An antibody Fv against holo-[acyl-carrier-protein] synthase

An arginine projects from a helix of the holo-[acyl-carrier-protein] synthase of Egibacter rhizosphaerae, where glutamates of an antibody Fv meet its charge. Nearby lie a hydrophobic patch, further arginines and a glycine-rich loop. Every structure and binding outcome here comes from computation rather than experiment.

Target: MVGVGVDAIEIVRVRLALARTPSLVERLWTAAEGVHCTAPDGDLRVGSLATRFAAKEAVAKALGSGFHGFGFTDVEVVANADGKPEVVLHAGAAARAEEEGIARVHLSLSRTRDLALAQAVAVGAPR

Starting binder: VH: QVQLQQPGAELVKPGASVKLSCKASGYTIEDYPMHWVKQRPGHGLEWIGEILSELNYINYNEKIQKKATLTADKSSSTAFMQLSSLTSEDSAVYYCAREDSDGYLGVWGAGTTVTVSS VL: DILLTQSPAILSVSPGERVSFSCRASQSVRNYLHWYQQRTNGSPRLLIKYISTLFSGIPSRFSGSGSGTDFTLSINSVESEDIANYYCQQTHGRLSTFGSGTKLEIK

Computed backbone of the complex, before any changes:
Amino acid sequence: MVGVGVDAIEIVRVRLALARTPSLVERLWTAAEGVHCTAPDGDLRVGSLATRFAAKEAVAKALGSGFHGFGFTDVEVVANADGKPEVVLHAGAAARAEEEGIARVHLSLSRTRDLALAQAVAVGAPR
Amino acid sequence: QVQLQQPGAELVKPGASVKLSCKASGYTIEDYPMHWVKQRPGHGLEWIGEILSELNYINYNEKIQKKATLTADKSSSTAFMQLSSLTSEDSAVYYCAREDSDGYLGVWGAGTTVTVSS
Amino acid sequence: DILLTQSPAILSVSPGERVSFSCRASQSVRNYLHWYQQRTNGSPRLLIKYISTLFSGIPSRFSGSGSGTDFTLSINSVESEDIANYYCQQTHGRLSTFGSGTKLEIK
Repeated sequence: MVGVGVDAIEIVRVRLALARTPSLVERLWTAAEGVHCTAPDGDLRVGSLATRFAAKEAVAKALGSGFHGFGFTDVEVVANADGKPEVVLHAGAAARAEEEGIARVHLSLSRTRDLALAQAVAVGAPR
Repeated sequence: QVQLQQPGAELVKPGASVKLSCKASGYTIEDYPMHWVKQRPGHGLEWIGEILSELNYINYNEKIQKKATLTADKSSSTAFMQLSSLTSEDSAVYYCAREDSDGYLGVWGAGTTVTVSS
Repeated sequence: DILLTQSPAILSVSPGERVSFSCRASQSVRNYLHWYQQRTNGSPRLLIKYISTLFSGIPSRFSGSGSGTDFTLSINSVESEDIANYYCQQTHGRLSTFGSGTKLEIK
């Protein structure tokens, strides 16, 4: 284990921020995440956006740097075939993981009606 | 009447750190992104980064050395940028500016002139 | 990283003339292109947002046009108070950048 990160955020804070600054959807989430978190009627699934926000923060903490040298869209939350959330690192985030000897980042998400929570565990290669 | 107040000048020695302040009035500082912009004498504008403290979101210009650390304090209505390991290339005017929407900057501080002298 | 190139570096015109400022982006910035004025010893001030929308309090002699990668700021009839540096800014995506600037001088 190379690093661990945890983050929690109140879903209402994400909702209010998006209402004030709608462009944050494009600035903090990838296009794929935005599509995934948008209902067929065009409404944002703010709870889903909030868990992904917490995930990105948790991953940045697990990498040891925070968001220096990469941004929120360089940490992407995807679902595997079973619907389990996984992390894909892009650009500067991928470079940071390589620099730190990190081979994989494991992710766990949870939320209540009011709170989104994420934990990330960064692990090295077996060498 | 959103206003941003910055001290006019800071004189610092090479290798030191300085913490620049930007006091906001007329709105709640955590509700909108605060941006920081550098301008060296005779040069254009260089975007440093932004902070949205409501979400603990900070976004730095990755093409510039990691000189800056952005923070904000709601209780004092003040945003801060700490610049570390100062060199002569850090001598500049540093502006804070509040984002109105979609990244454009409708309200600017008067700027703080940082002079790094040996 | 999106590079904004402004040309020319200096514009010198007579009062009352029409002037245009060019800003070219290294890739599409869609409509997230904004213009600022900075007078000597002053802070930048927003003139135009979203290519062509005048910001509150900006005189109607200012206008903007363009799309994608090529953008223009125009002053219909230049006044002496318009002596300043003019900058474009893009806010497409995560990293914001400013153009190199164009200085307006009055003959």

Numbering is sequential along each chain, not by an antibody scheme. The arginine in question is target R27. Each design is made from the best one so far, called the template, and compared with it.

The first design combines heavy-chain Y57L+S101F. Y57 rests against target L28 and F72, while S101 only grazes target P22. This form of the binder is predicted to grip the target far less tightly. No reliable binding arrangement emerges, so contacts cannot explain the loss, and neither replacement can be singled out.

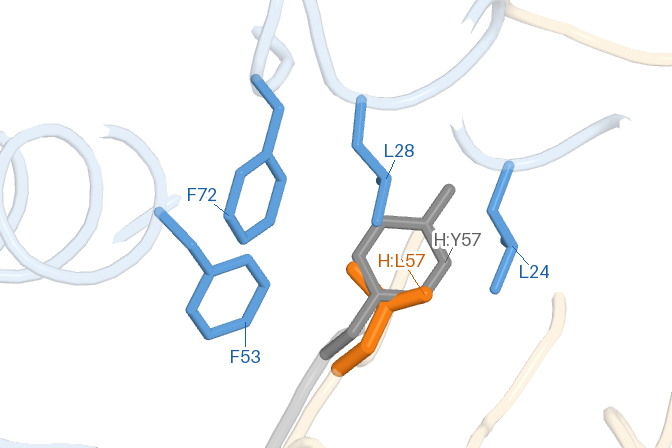
Heavy-chain Y57L beside target L24, L28, F53 and F72, with the old side chain gray, the new one orange and target residues blue. These views use one predicted model apiece and draw its polar contacts as dashes; only those that persist from model to model count as bonds in the text.

Light-chain R94K replaces an arginine lying against G71 in the target's loop. From what the model says, it likely has little effect on binding. The lysine merely brushes target T73, and heavy-chain S101 gains a hydrogen bond to the backbone of target R20. The arginine's loop contact appears dispensable, and the template stays unchanged.

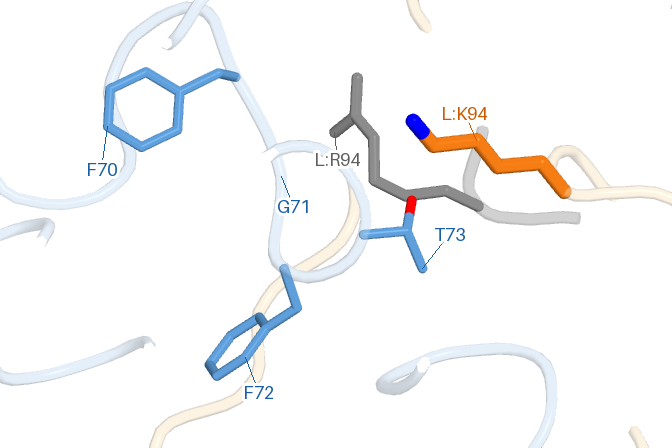
Light-chain R94K with target F70, G71, F72 and T73.

Heavy-chain E99D shortens a CDR-H3 glutamate that forms a salt bridge with target R27. The binder carrying it is predicted to fall far below the template. The aspartate still makes the bridge, so the contacts leave the loss unexplained. Possibly the shorter side chain reaches the arginine with poorer geometry.

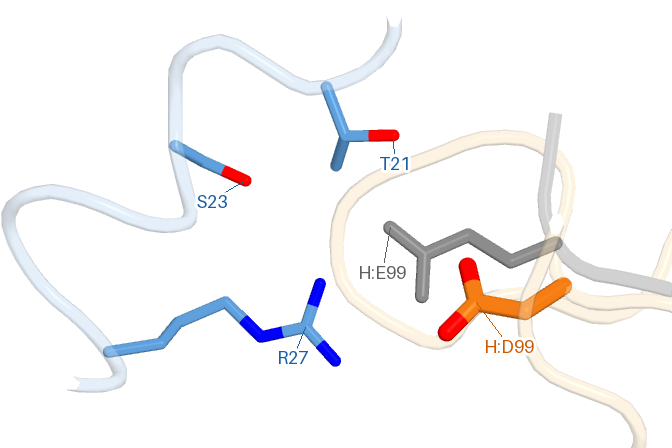
Heavy-chain E99D with target T21, S23 and R27.

Heavy-chain L55Q+D102Q alters two loops. L55 nestles among target R13, V14, A17 and F53, and D102 lies against target S23 and hydrogen-bonds to it. This form is expected to hold the target much more weakly. The model cannot place it with confidence. A polar amide in a largely hydrophobic pocket is a plausible cause, though the change at 102 may contribute.

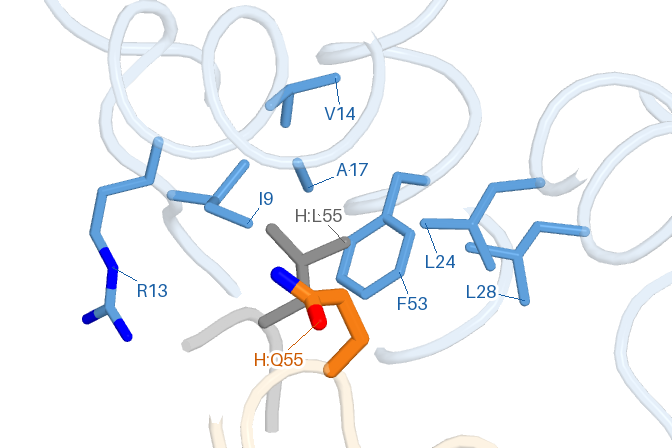
Heavy-chain L55Q among target I9, R13, V14, A17 and F53.

In heavy-chain E54R+D102V, the aspartate facing target S23 changes along with a glutamate that engages target R13 through packing, a salt bridge and a backbone hydrogen bond. According to the model, the pair likely diminishes binding greatly. R54 keeps the backbone bond and touches target R13 and L16, but the salt bridge is gone, and V102 finds no stable partner. Either a positive charge beside the target arginine or the lost serine contact could be responsible.

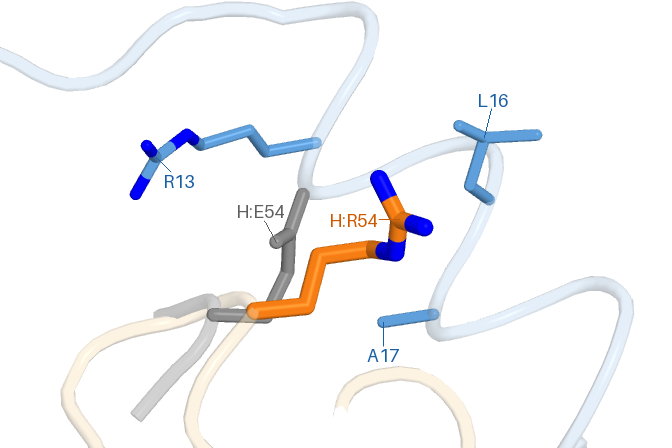
Heavy-chain E54R with target R13, L16 and A17.

Heavy-chain L52F enlarges a CDR-H2 leucine that just reaches target A17 and L24. The resulting binder is predicted to underperform the template. The ring sits more fully against both residues, but heavy-chain E54 loses its backbone hydrogen bond to target R13. The added bulk may nudge the loop out of position, costing more than the packing earns.

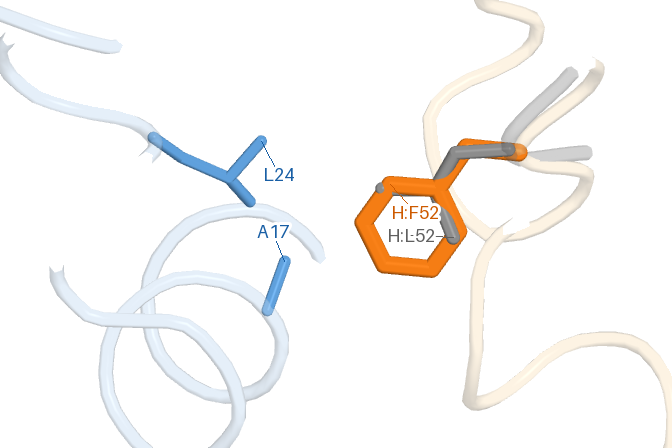
Heavy-chain L52F with target A17 and L24.

Heavy-chain P33R+E50D changes a proline in light contact with target T21 and R27, and a glutamate salt-bridged to that same arginine. The computed grip of this form is far weaker. The binder shifts, R33 sits near target R27, and D50 makes no lasting contact. The backbone bond to target R13 and the packing of heavy-chain Y60 against target H68 also disappear. Repulsion between the arginines is a reasonable suspect, although the replacements are not separated here.

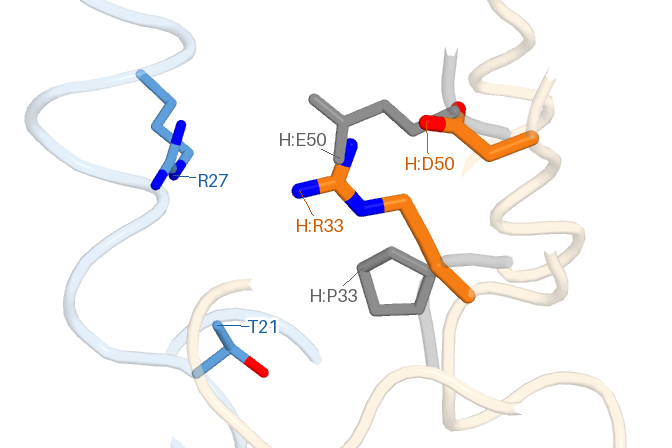
Heavy-chain P33R+E50D with target T21 and R27.

Heavy-chain E50H changes only that glutamate, a partner of target R27. The model suggests that binding is likely unaffected. The histidine has no persistent contact, while heavy-chain E62 gains a hydrogen bond to the backbone of target G69 and light-chain R94 meets target F70. Either the bridge from position 50 is worth little, or these loop contacts compensate.

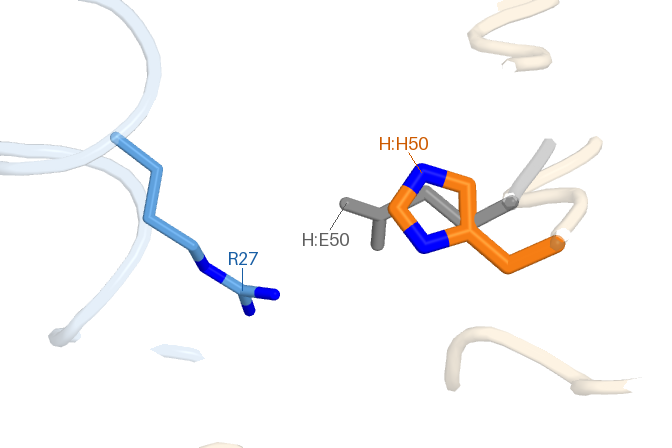
Heavy-chain E50H with target R27.

Heavy-chain P33K puts lysine in place of the proline bordering target T21 and R27. This binder trails the template in predicted binding. The lysine lies near R27, which loses its salt bridges to heavy-chain E50 and E99. New backbone hydrogen bonds to target R20 and R27 apparently do not make up the difference. As with arginine at 33, the positive charge probably disturbs the acidic surroundings of target R27.

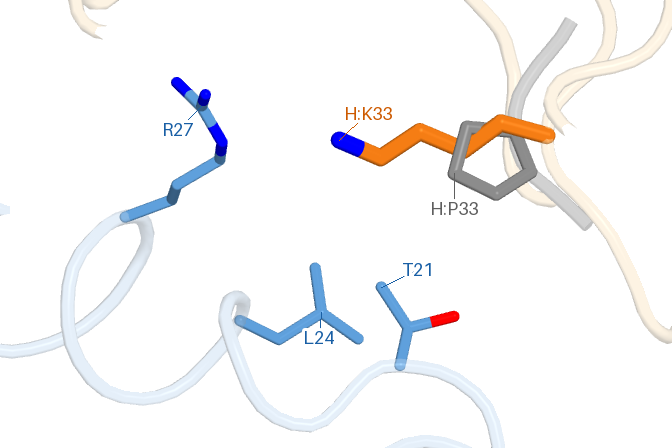
Heavy-chain P33K with target T21, L24 and R27.

Heavy-chain L55K replaces the leucine enclosed by target R13, V14, A17 and F53. The lysine form is predicted to grip far less tightly, and no dependable complex is obtained. Burying a charge among nonpolar groups and beside an arginine is likely costly. Together with the glutamine design, this suggests that position 55 needs a hydrophobic side chain.

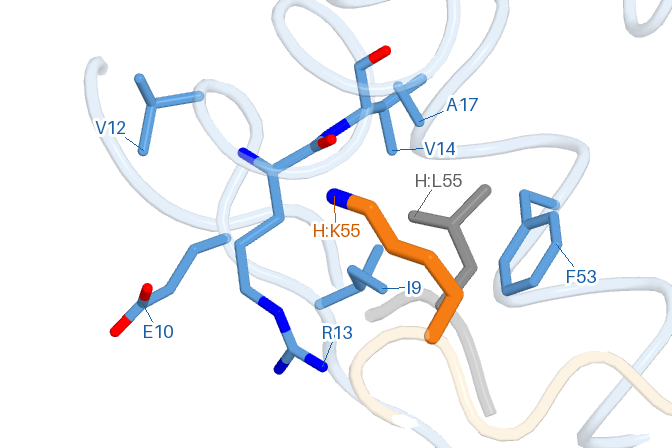
Heavy-chain L55K, laid onto the template's pose, with target I9, R13, V14, A17 and F53.

Heavy-chain D31Q neutralizes a CDR-H1 aspartate that lies against target R20 and pairs with its charge. By the model's account, binding likely stays about the same. The glutamine preserves the packing and adds a backbone hydrogen bond, while heavy-chain E54 moves its salt bridge from target R13 to R20. This part of the interface seems able to rearrange its polar contacts cheaply.

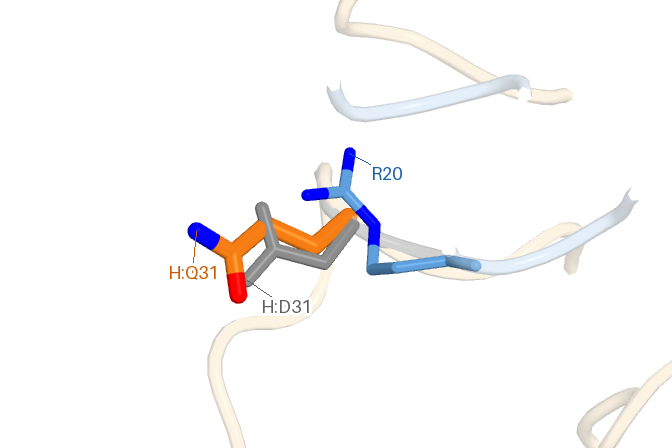
Heavy-chain D31Q with target R20.

Heavy-chain Y57L now appears alone, removing the ring that covers target L28 and F72. The binder carrying it is expected to underperform the template, though less severely than with S101F added. Leucine touches the same residues, but the backbone bond from heavy-chain E54 to target R13 is lost. A broad aromatic face may seat CDR-H2 better than a smaller branched chain.

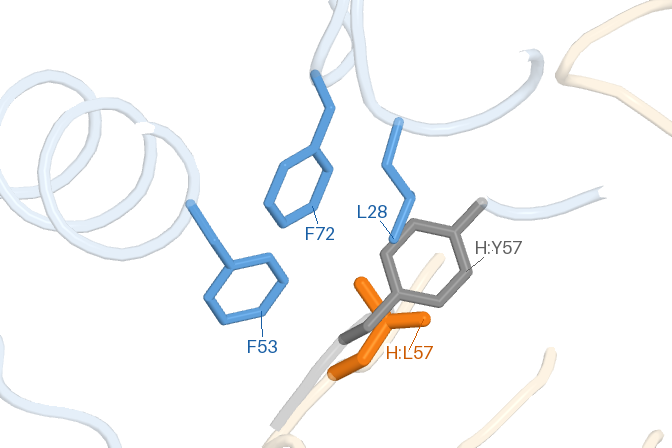
Heavy-chain Y57L with target L28, F53 and F72.

Heavy-chain Y57W + light-chain R94I changes both the tyrosine on target L28 and F72 and the arginine on target G71. This form is modelled to grip about as tightly as the template, which is still the starting binder. Tryptophan keeps the tyrosine's partners and adds target L24, while isoleucine only skims target T73. A larger ring seems acceptable at 57, although opposing effects could be cancelling.

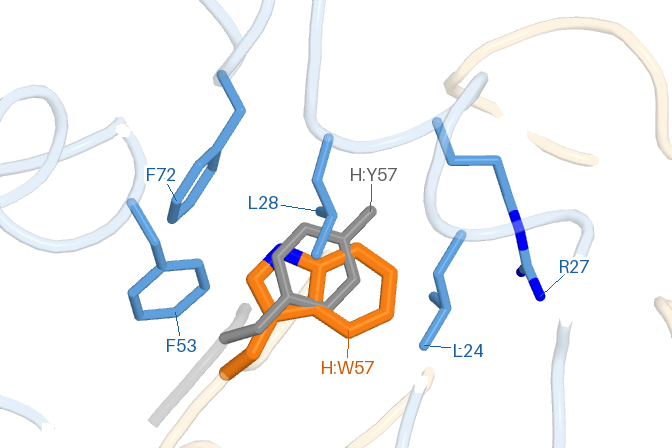
Heavy-chain Y57W with target L24, R27, L28, F53 and F72.

Heavy-chain Y104R replaces a CDR-H3 tyrosine that has no consistent contact with the target. From what the model says, it likely enhances binding, and this design becomes the template. The contacts offer no clear reason: R104 brings a like charge near target R27, and light-chain R30 loses its salt bridge to target E26. Light-chain R94 does gain packing against target F70, so the benefit may come indirectly, from a small change in fit.

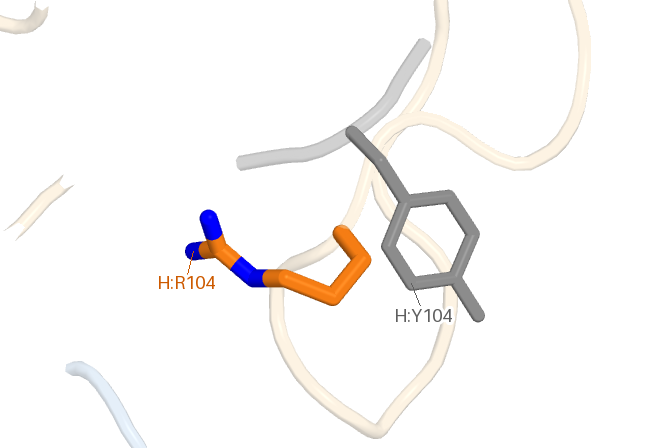
Heavy-chain Y104R, with no target residue near enough to draw.

Heavy-chain I29V+E54L is built on the template containing R104. I29 has no regular target partner, whereas E54 lies along target R13 with a salt bridge and a backbone hydrogen bond. The binder carrying both replacements is predicted to outperform the template, and both are carried forward. V29 likewise stays clear of the target. L54 gives up the salt bridge, keeps the backbone bond, and spreads across target R13, L16 and A17. Wider nonpolar contact with the helix could explain the gain, but an indirect contribution from V29 cannot be excluded.

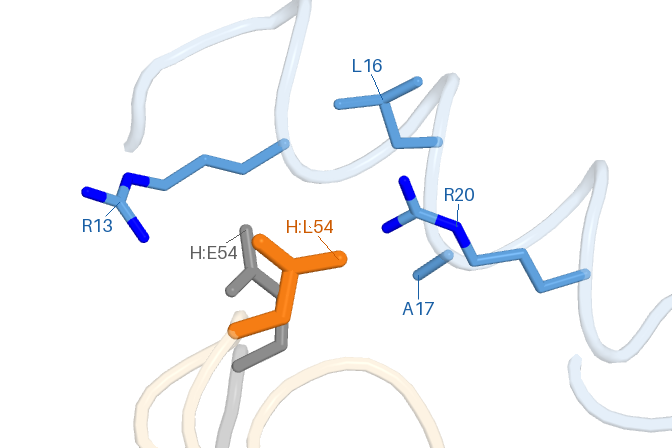
Heavy-chain E54L with target R13, L16, A17 and R20.

Heavy-chain E50W+G103Q replaces a glutamate paired with target R27 and a glycine at the fringe of target S23 and R27. This form has about the same computed grip and is not adopted. W50 leans on target L24 and Q103 on target R27, while heavy-chain P33 and Y57 gain packing with target T21 and F53, respectively. The added packing may roughly balance the lost bridge and the cost of accommodating larger side chains.

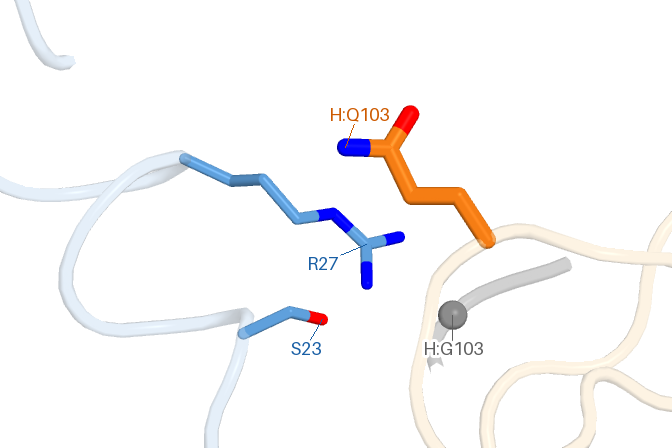
Heavy-chain G103Q with target S23 and R27.

Heavy-chain S101T adds a methyl group to a serine in glancing contact with target R20, T21 and P22. This binder is predicted to match the template, which is retained. Threonine touches the same residues just as lightly, and heavy-chain L52 settles against target L24. The methyl probably buries too little surface to matter.

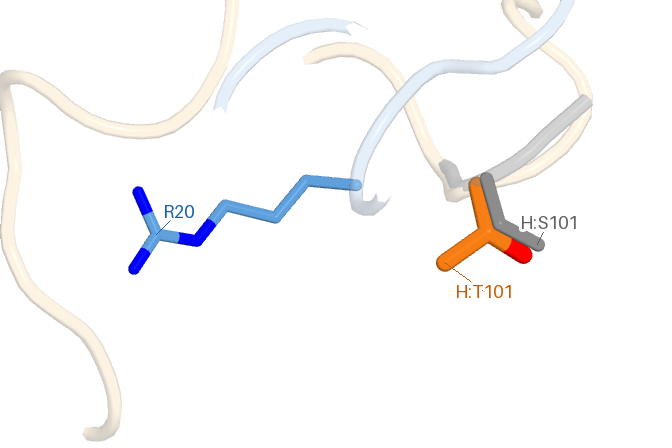
Heavy-chain S101T with target R20.

The best design overall carries heavy-chain I29V+E54L+Y104R and an unchanged light chain. Its predicted binding is far better than that of the starting binder, and its interface is modelled with confidence.

Final binder: VH: QVQLQQPGAELVKPGASVKLSCKASGYTVEDYPMHWVKQRPGHGLEWIGEILSLLNYINYNEKIQKKATLTADKSSSTAFMQLSSLTSEDSAVYYCAREDSDGRLGVWGAGTTVTVSS VL: DILLTQSPAILSVSPGERVSFSCRASQSVRNYLHWYQQRTNGSPRLLIKYISTLFSGIPSRFSGSGSGTDFTLSINSVESEDIANYYCQQTHGRLSTFGSGTKLEIK

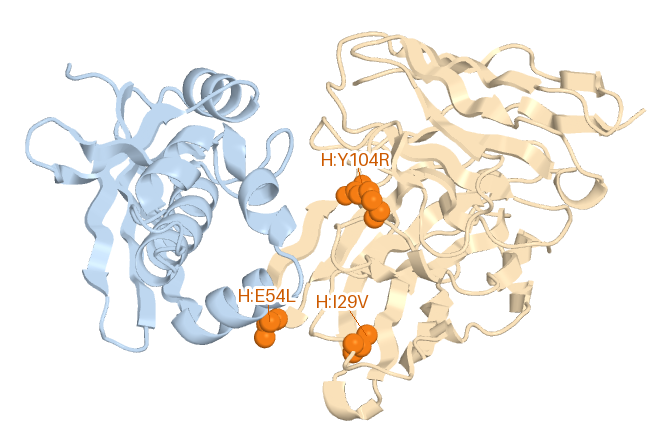
The whole final complex, with the target pale blue, the binder pale orange and the side chains that differ from the start as orange spheres.

The predictions favor a hydrophobic CDR-H2 laid against the target's helices. Heavy-chain L55 fills the pocket of target I9, R13, V14, A17 and F53, and an aromatic ring at heavy-chain 57 covers target L28 and F72. Leucine at heavy-chain 54, introduced with valine at 29, extends this surface while preserving the backbone bond to target R13. Among the charged positions, heavy-chain 99 favors the full reach of glutamate toward target R27, and heavy-chain 104 favors arginine over tyrosine for reasons that remain unclear. Heavy-chain E62 and Q65 and light-chain R94 line the target loop from H68 to G71.

There is latitude at heavy-chain 31 and 50 and at light-chain 94. The predictions disfavor positive charge at heavy-chain 33, a bulky ring at 52, a charged or polar side chain at 55, leucine at 57 and a shorter acid at 99. Heavy-chain D102 is prudently kept, although it is only ever replaced alongside another residue.